Designing a nanobody against the N-terminal domain of DsbD

The target was the N-terminal domain-containing protein of the thiol:disulfide interchange (DsbD) type from Acidobacteriota, and the binder was a nanobody.

Target sequence: MCWRAGVRVSSFARHWLAALACGAGLLAQTAGVVTVAPPPKLTARRGAEAEAKVRVQLRDGYHVNSNTPSEDYLIPLRLTWSGGPLEVAGIVYPKPVLEKYSFSPQPISVFTGDFDIVTRFRTPANAPGGPAILAGKLRYQACNHNSCLPPKTVEFRLSVSVQ

Starting nanobody: EVQLVESGGGVVQPGGSLRLSCAASGFSLSGSSLYWYRQAAGIERELIARILLTGRITYVDSVKGRFTISRDNSENTMYLQMNSLRAEDTGLYYCAAVYVNPITGMLKLYWGQGTLVTVSS

A model of the two together, with the target as the first chain:
Amino acid sequence: MCWRAGVRVSSFARHWLAALACGAGLLAQTAGVVTVAPPPKLTARRGAEAEAKVRVQLRDGYHVNSNTPSEDYLIPLRLTWSGGPLEVAGIVYPKPVLEKYSFSPQPISVFTGDFDIVTRFRTPANAPGGPAILAGKLRYQACNHNSCLPPKTVEFRLSVSVQ
Amino acid sequence: EVQLVESGGGVVQPGGSLRLSCAASGFSLSGSSLYWYRQAAGIERELIARILLTGRITYVDSVKGRFTISRDNSENTMYLQMNSLRAEDTGLYYCAAVYVNPITGMLKLYWGQGTLVTVSS
Repeated sequence: MCWRAGVRVSSFARHWLAALACGAGLLAQTAGVVTVAPPPKLTARRGAEAEAKVRVQLRDGYHVNSNTPSEDYLIPLRLTWSGGPLEVAGIVYPKPVLEKYSFSPQPISVFTGDFDIVTRFRTPANAPGGPAILAGKLRYQACNHNSCLPPKTVEFRLSVSVQ
Repeated sequence: EVQLVESGGGVVQPGGSLRLSCAASGFSLSGSSLYWYRQAAGIERELIARILLTGRITYVDSVKGRFTISRDNSENTMYLQMNSLRAEDTGLYYCAAVYVNPITGMLKLYWGQGTLVTVSS
């Protein structure tokens, strides 16, 4: 907390600490216009299916292309999983909306605001019991009304308890 | 200066043909997704044909088989060949391009000013 260190410190130490803290805080606050809320821990029973909801949050004034854009220059939203003992049985994206923007001659298929992506996982009957971690990656392209940003990926983790 | 300029519109009888041109200056059509639109009086513009960034071409059903979109990269010009014209094809024809900056990924939409096509006996 840059300004919580209000005690007088030498200007060199304060400059280095403030720069590192502000830089780290700034990078965390501006890591992208899209953030993924940490998903809650999933209890997964061997031989069964379970669902995980991934909450995606957009900065005001931005949208992302849907998972099915109609123009090939638009990068689709894509959630992928790796690691852990769970297998992906399916991924359900929300219903997109069509919106018109100044950079596109046609309405485009987008997600706005906050939304959930639901993954159905299948746990193998022979999966080892106990804790596991799955790695999630969300590739997106965010745009405002006038322009699109380069595509980016948000990496996050899903904690799993295999029972 | 960035421009798209249409030409080739005119008056034609039903069953006739016209070829529209869309000349680009200030940017490359080869790096763009390309479109032809038409607008009848009192109606919103409608997409009729496009060349996707990959080069794939699509048409709306009402013009499929009668209209052909094409591009000549050496002339930086897009074309719309219109055959078997009908009265319902009457309208103002616009070209459009979405330029994709190859370094930044930034998109920019350009419109032409339109060329009039009248199909009447």

Residues are numbered sequentially along each chain, not by an antibody scheme. The target site consisted mainly of two loop segments, Ser70 to Leu74 and Ser102 to Gln106, together with strand residues Gln141 and Ser147 to Leu149 and the adjoining Pro150. All structures and binding outcomes here were computed rather than measured. Each mutant was compared with its parent sequence, the best design up to that point.

1. The computed guess was that S33H with L107V weakened binding. In the parent, Ser33 of CDR1 lay against target Tyr73, and Leu107 of CDR3 against target Tyr73, Phe103 and Cys148. The mutant could not be placed reliably on the target. Histidine may have crowded Tyr73, or valine may have lacked reach, but the two effects could not be separated.

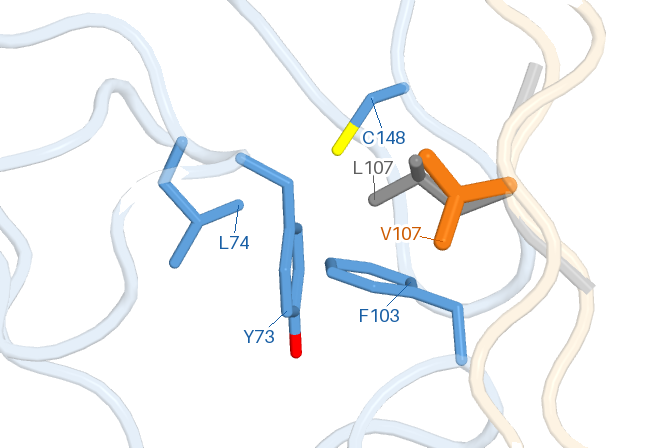
L107V, overlaid on the parent's pose near target Tyr73, Phe103 and Cys148, with the old side chain gray, the new one orange and target residues blue. In every panel, a dashed line is a polar contact in that particular model; a bond that most other predictions lack is treated as absent in the text.

2. With M106P and L109N, both in CDR3, the binder was expected to bind far less tightly. Met106 had only grazed target Ser147 and Cys148, whereas Leu109 had covered target Phe103, Ser104 and Pro105. No dependable complex emerged. A polar amide probably suited that largely nonpolar patch poorly, although proline could also have distorted the loop.

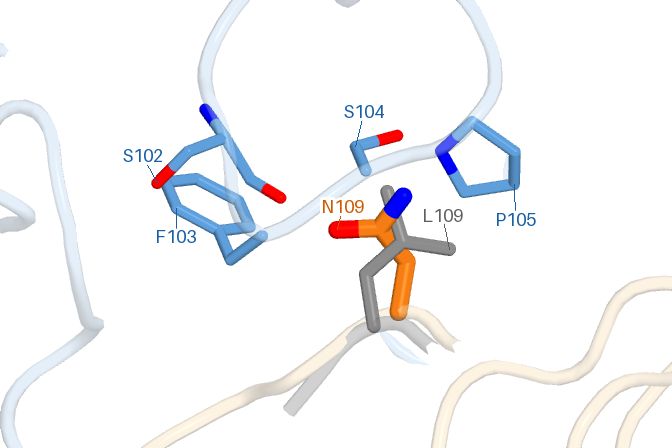
L109N beside target Phe103, Ser104 and Pro105.

3. S33T and L52H, within the binding region, had a neutral predicted influence on binding. Thr33 kept serine's contact with target Tyr73. In CDR2, Leu52 had skimmed target Glu71 and Asp72; His52 settled against Asp72, but binder Thr54 stopped packing there. The exchange may have cancelled out, and the parent was retained.

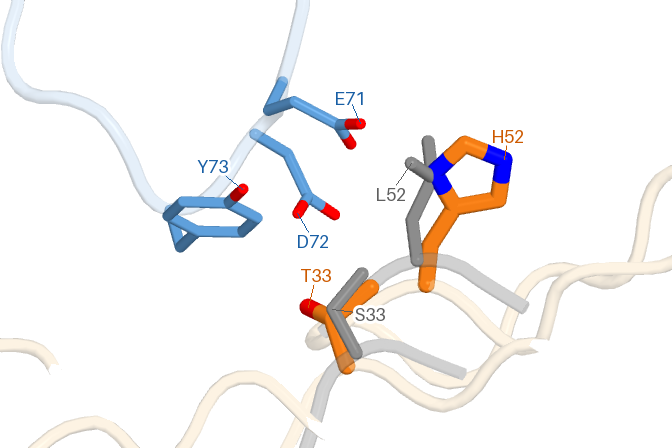
S33T and L52H beside target Glu71, Asp72 and Tyr73.

4. Against the parent sequence, L53W with L109Y was predicted to be weaker. Leu53 of CDR2 had made a backbone hydrogen bond to target Asp72 and rested on Tyr73, while binder Leu109 lay along target Phe103 to Pro105. The mutant's placement was uncertain, and either aromatic ring may have been too bulky for the space leucine filled.

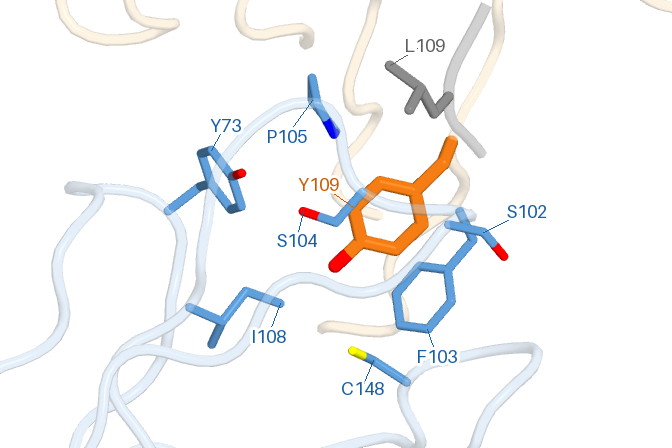
L109Y among target Tyr73, Phe103, Ser104 and Pro105.

5. R50T with L107T entered the series as a large predicted regression. Arg50 of CDR2 had formed a salt bridge with target Glu71, and binder Leu107 had touched the rings of target Tyr73 and Phe103. No convincing binding mode remained. Threonine offers neither arginine's charge nor leucine's nonpolar reach, so either loss could have mattered.

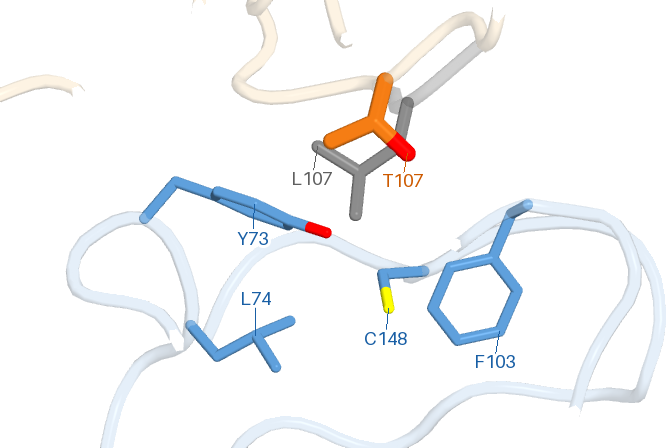
L107T near target Tyr73, Leu74, Phe103 and Cys148.

6. With S33A and L52A introduced, the predicted affinity rose. Ala33 still sat against target Tyr73, and Ala52 only brushed target Asp72. The contacts changed too little to explain the gain, though a methyl group may have suited the ring better than a hydroxyl, or trimming leucine may have helped CDR2 settle. Both mutations were carried forward.

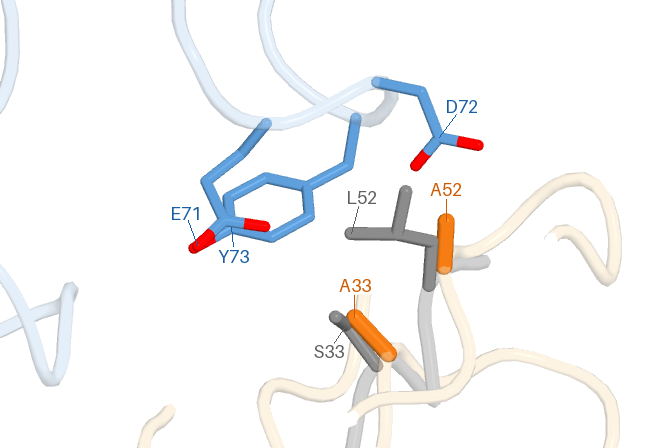
S33A and L52A beside target Glu71, Asp72 and Tyr73.

7. The computed guess was that L53V with L107Q left binding about unchanged. Val53 preserved both the backbone hydrogen bond to target Asp72 and the contact with Tyr73. Gln107 reached target Tyr73 and Cys148 but no longer Phe103, suggesting that its methylene groups partly stood in for leucine. Neither mutation was kept.

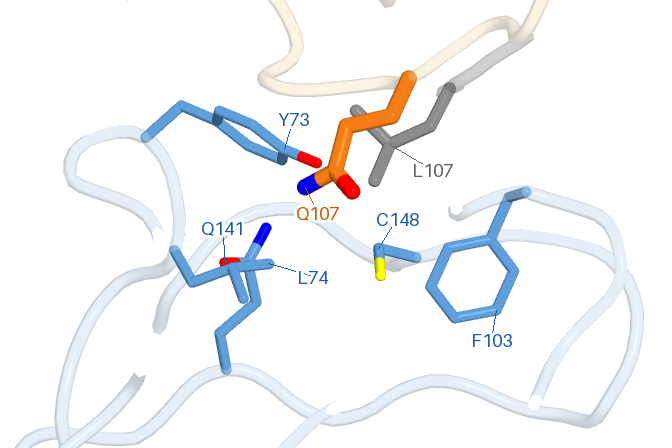
L107Q near target Tyr73, Phe103, Gln141 and Cys148.

8. With A52K and V98F, the binder was expected to bind much less tightly. Ala52 had been at the fringe of target Asp72, while Val98 of CDR3 had fitted against target Tyr73 and Pro105. The mutant found no reliable position. Phenylalanine plausibly overfilled valine's space, though lysine may have contributed.

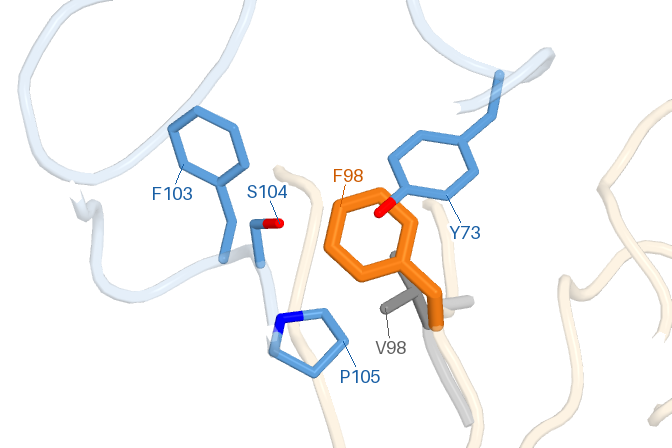
V98F, overlaid on the parent's pose near target Tyr73, Phe103 and Pro105.

9. M106A, in CDR3, had an essentially neutral influence on modelled binding. In the current parent, Met106 leaned on target Ser147; alanine gave that up and only grazed target Cys148. The methionine contact therefore seemed to contribute little. The parent stayed as it was.

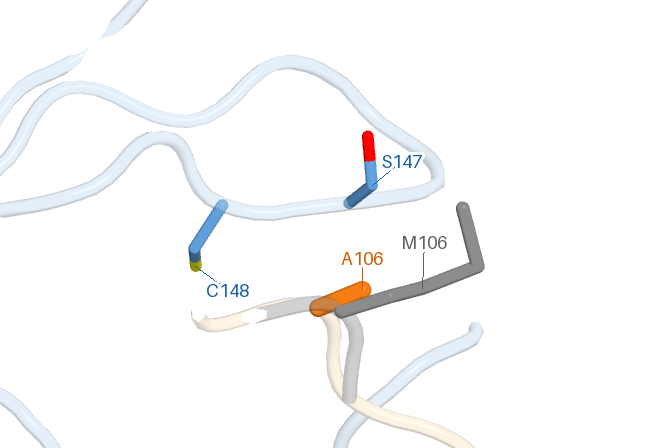
M106A beside target Ser147 and Cys148.

10. Against the parent sequence, Y35K was predicted to be far weaker. Tyr35 of CDR1 had hydrogen-bonded to target Glu71 and packed against both Glu71 and Pro105. Although lysine could in principle pair with glutamate, no trustworthy complex resulted. A flexible positive charge was apparently no substitute for a flat ring with a well-placed hydroxyl.

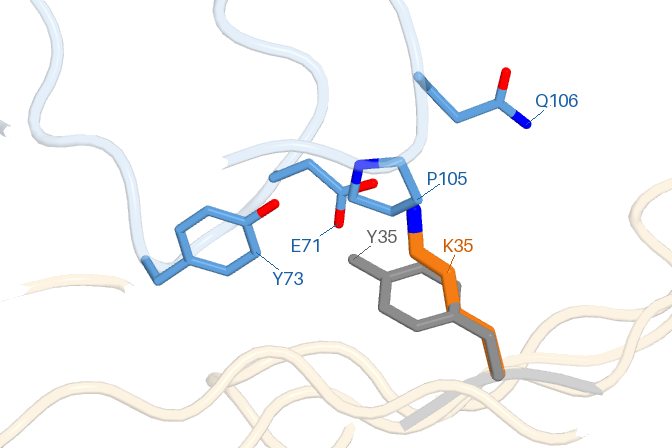
Y35K, overlaid on the parent's pose near target Glu71, Tyr73 and Pro105.

11. V100N registered as a predicted regression. Val100 of CDR3 had rested on target Tyr73, whereas asparagine made no lasting contact. Binder Tyr35 and Trp111 also lost their packing against target Glu71 and Pro105, respectively. A new backbone hydrogen bond between binder Leu107 and target Cys148 did not compensate, suggesting that nonpolar contact with Tyr73 helped seat the wider interface.

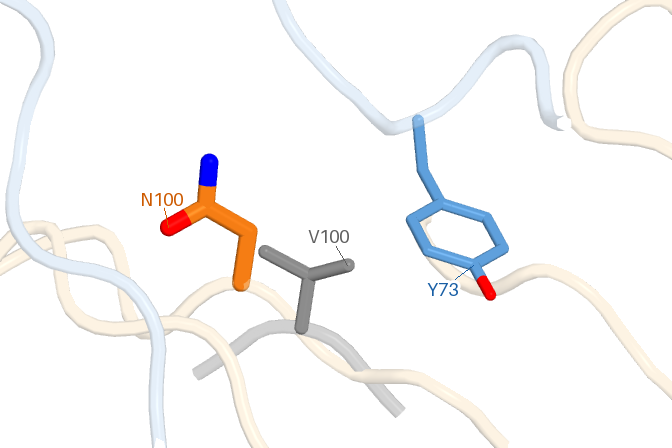
V100N beside target Tyr73.

12. With V98Y introduced, the computed affinity fell sharply. Valine's fit against target Tyr73 and Pro105 gave way to a complex that could not be modelled with confidence. This single mutation isolated binder position 98 and supported the inference that an aromatic ring was too large there.

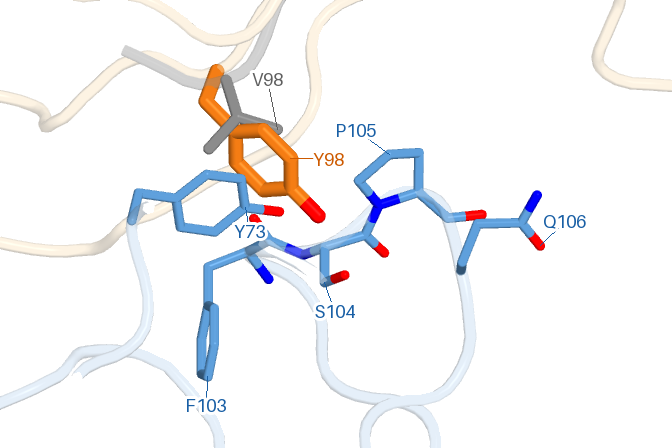
V98Y, overlaid on the parent's pose near target Tyr73, Phe103 and Pro105.

13. The computed guess was that R50P with V98W greatly weakened binding. In the parent, Arg50 packed and formed a salt bridge with target Glu71 and hydrogen-bonded to the backbone of target Ser70. Proline could supply neither polar interaction, and tryptophan put a still larger ring where valine had met target Tyr73 and Pro105. Either change could explain why the mutant had no well-defined placement.

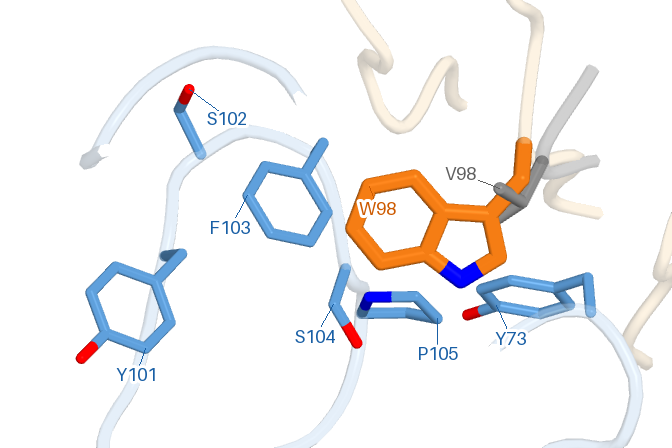
V98W among target Tyr73, Phe103, Ser104 and Pro105.

14. With T54K, the binder was expected to bind more tightly. This CDR2 position kept its backbone hydrogen bond and packing with target Asp72 but lost threonine's side-chain hydrogen bond. Lysine's positive charge probably complemented the acidic loop, although no salt bridge appeared. The mutation joined the parent sequence.

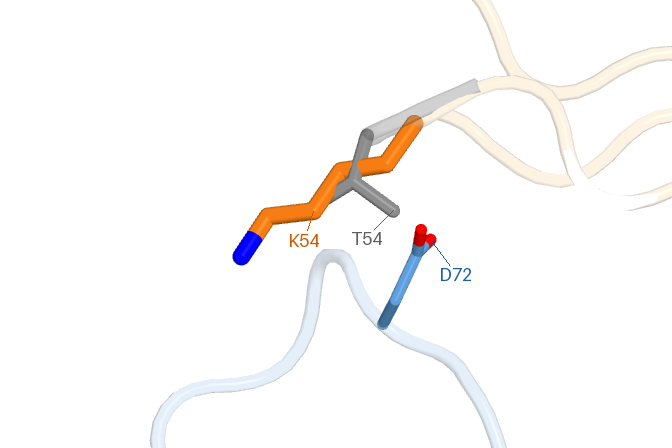
T54K beside target Asp72.

15. Y99E and P102L, both within CDR3, were predicted to favor binding. Neither position held a persistent contact with the target before or after, so contacts did not explain the result. An indirect effect on loop shape was possible. Both mutations were kept.

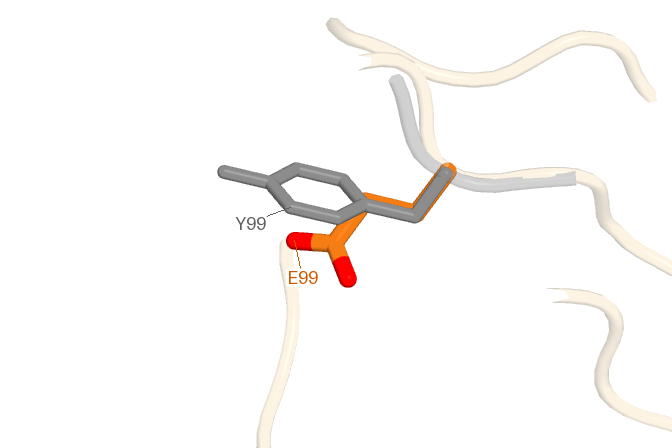
Y99E, with no target residue near enough to be drawn.

The best design overall carried S33A, L52A, T54K, Y99E and P102L. It was predicted to bind far better than the starting nanobody, with moderate confidence in its modelled interface.

Final nanobody: EVQLVESGGGVVQPGGSLRLSCAASGFSLSGSALYWYRQAAGIERELIARIALKGRITYVDSVKGRFTISRDNSENTMYLQMNSLRAEDTGLYYCAAVEVNLITGMLKLYWGQGTLVTVSS

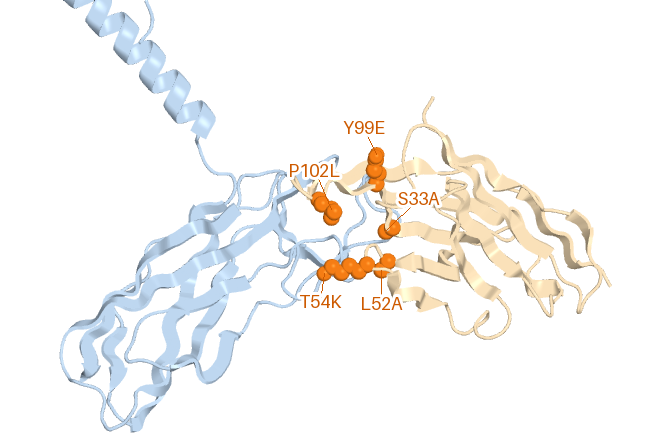
The final complex, with the target pale blue, the binder pale orange and side chains that differ from the start as orange spheres.

Taken together, the predictions favored a binder that surrounded target Tyr73, Phe103 and Pro105 with small or medium aliphatic side chains: Ala33, Leu53, Val98, Val100, Leu107 and Leu109. They also favored the ring and hydroxyl of binder Tyr35, spanning target Glu71 and Pro105. Framework residues Tyr37, Leu47 and Trp111 covered target Pro105 and Gln106 but were never varied. Facing the acidic target pair Glu71 and Asp72, the preferred binder had positive charges at Arg50 and Lys54 and backbone hydrogen bonds from positions 53 and 54.

Binder position 106 tolerated alanine, and Val53 with Gln107 was tolerated as a pair. The clearest things to avoid were an aromatic ring at 98, lysine at 35 and asparagine at 100. Paired mutations also cautioned, less directly, against bulky rings at 33 and 53, short branched residues at 107, and replacing Arg50 or Leu109.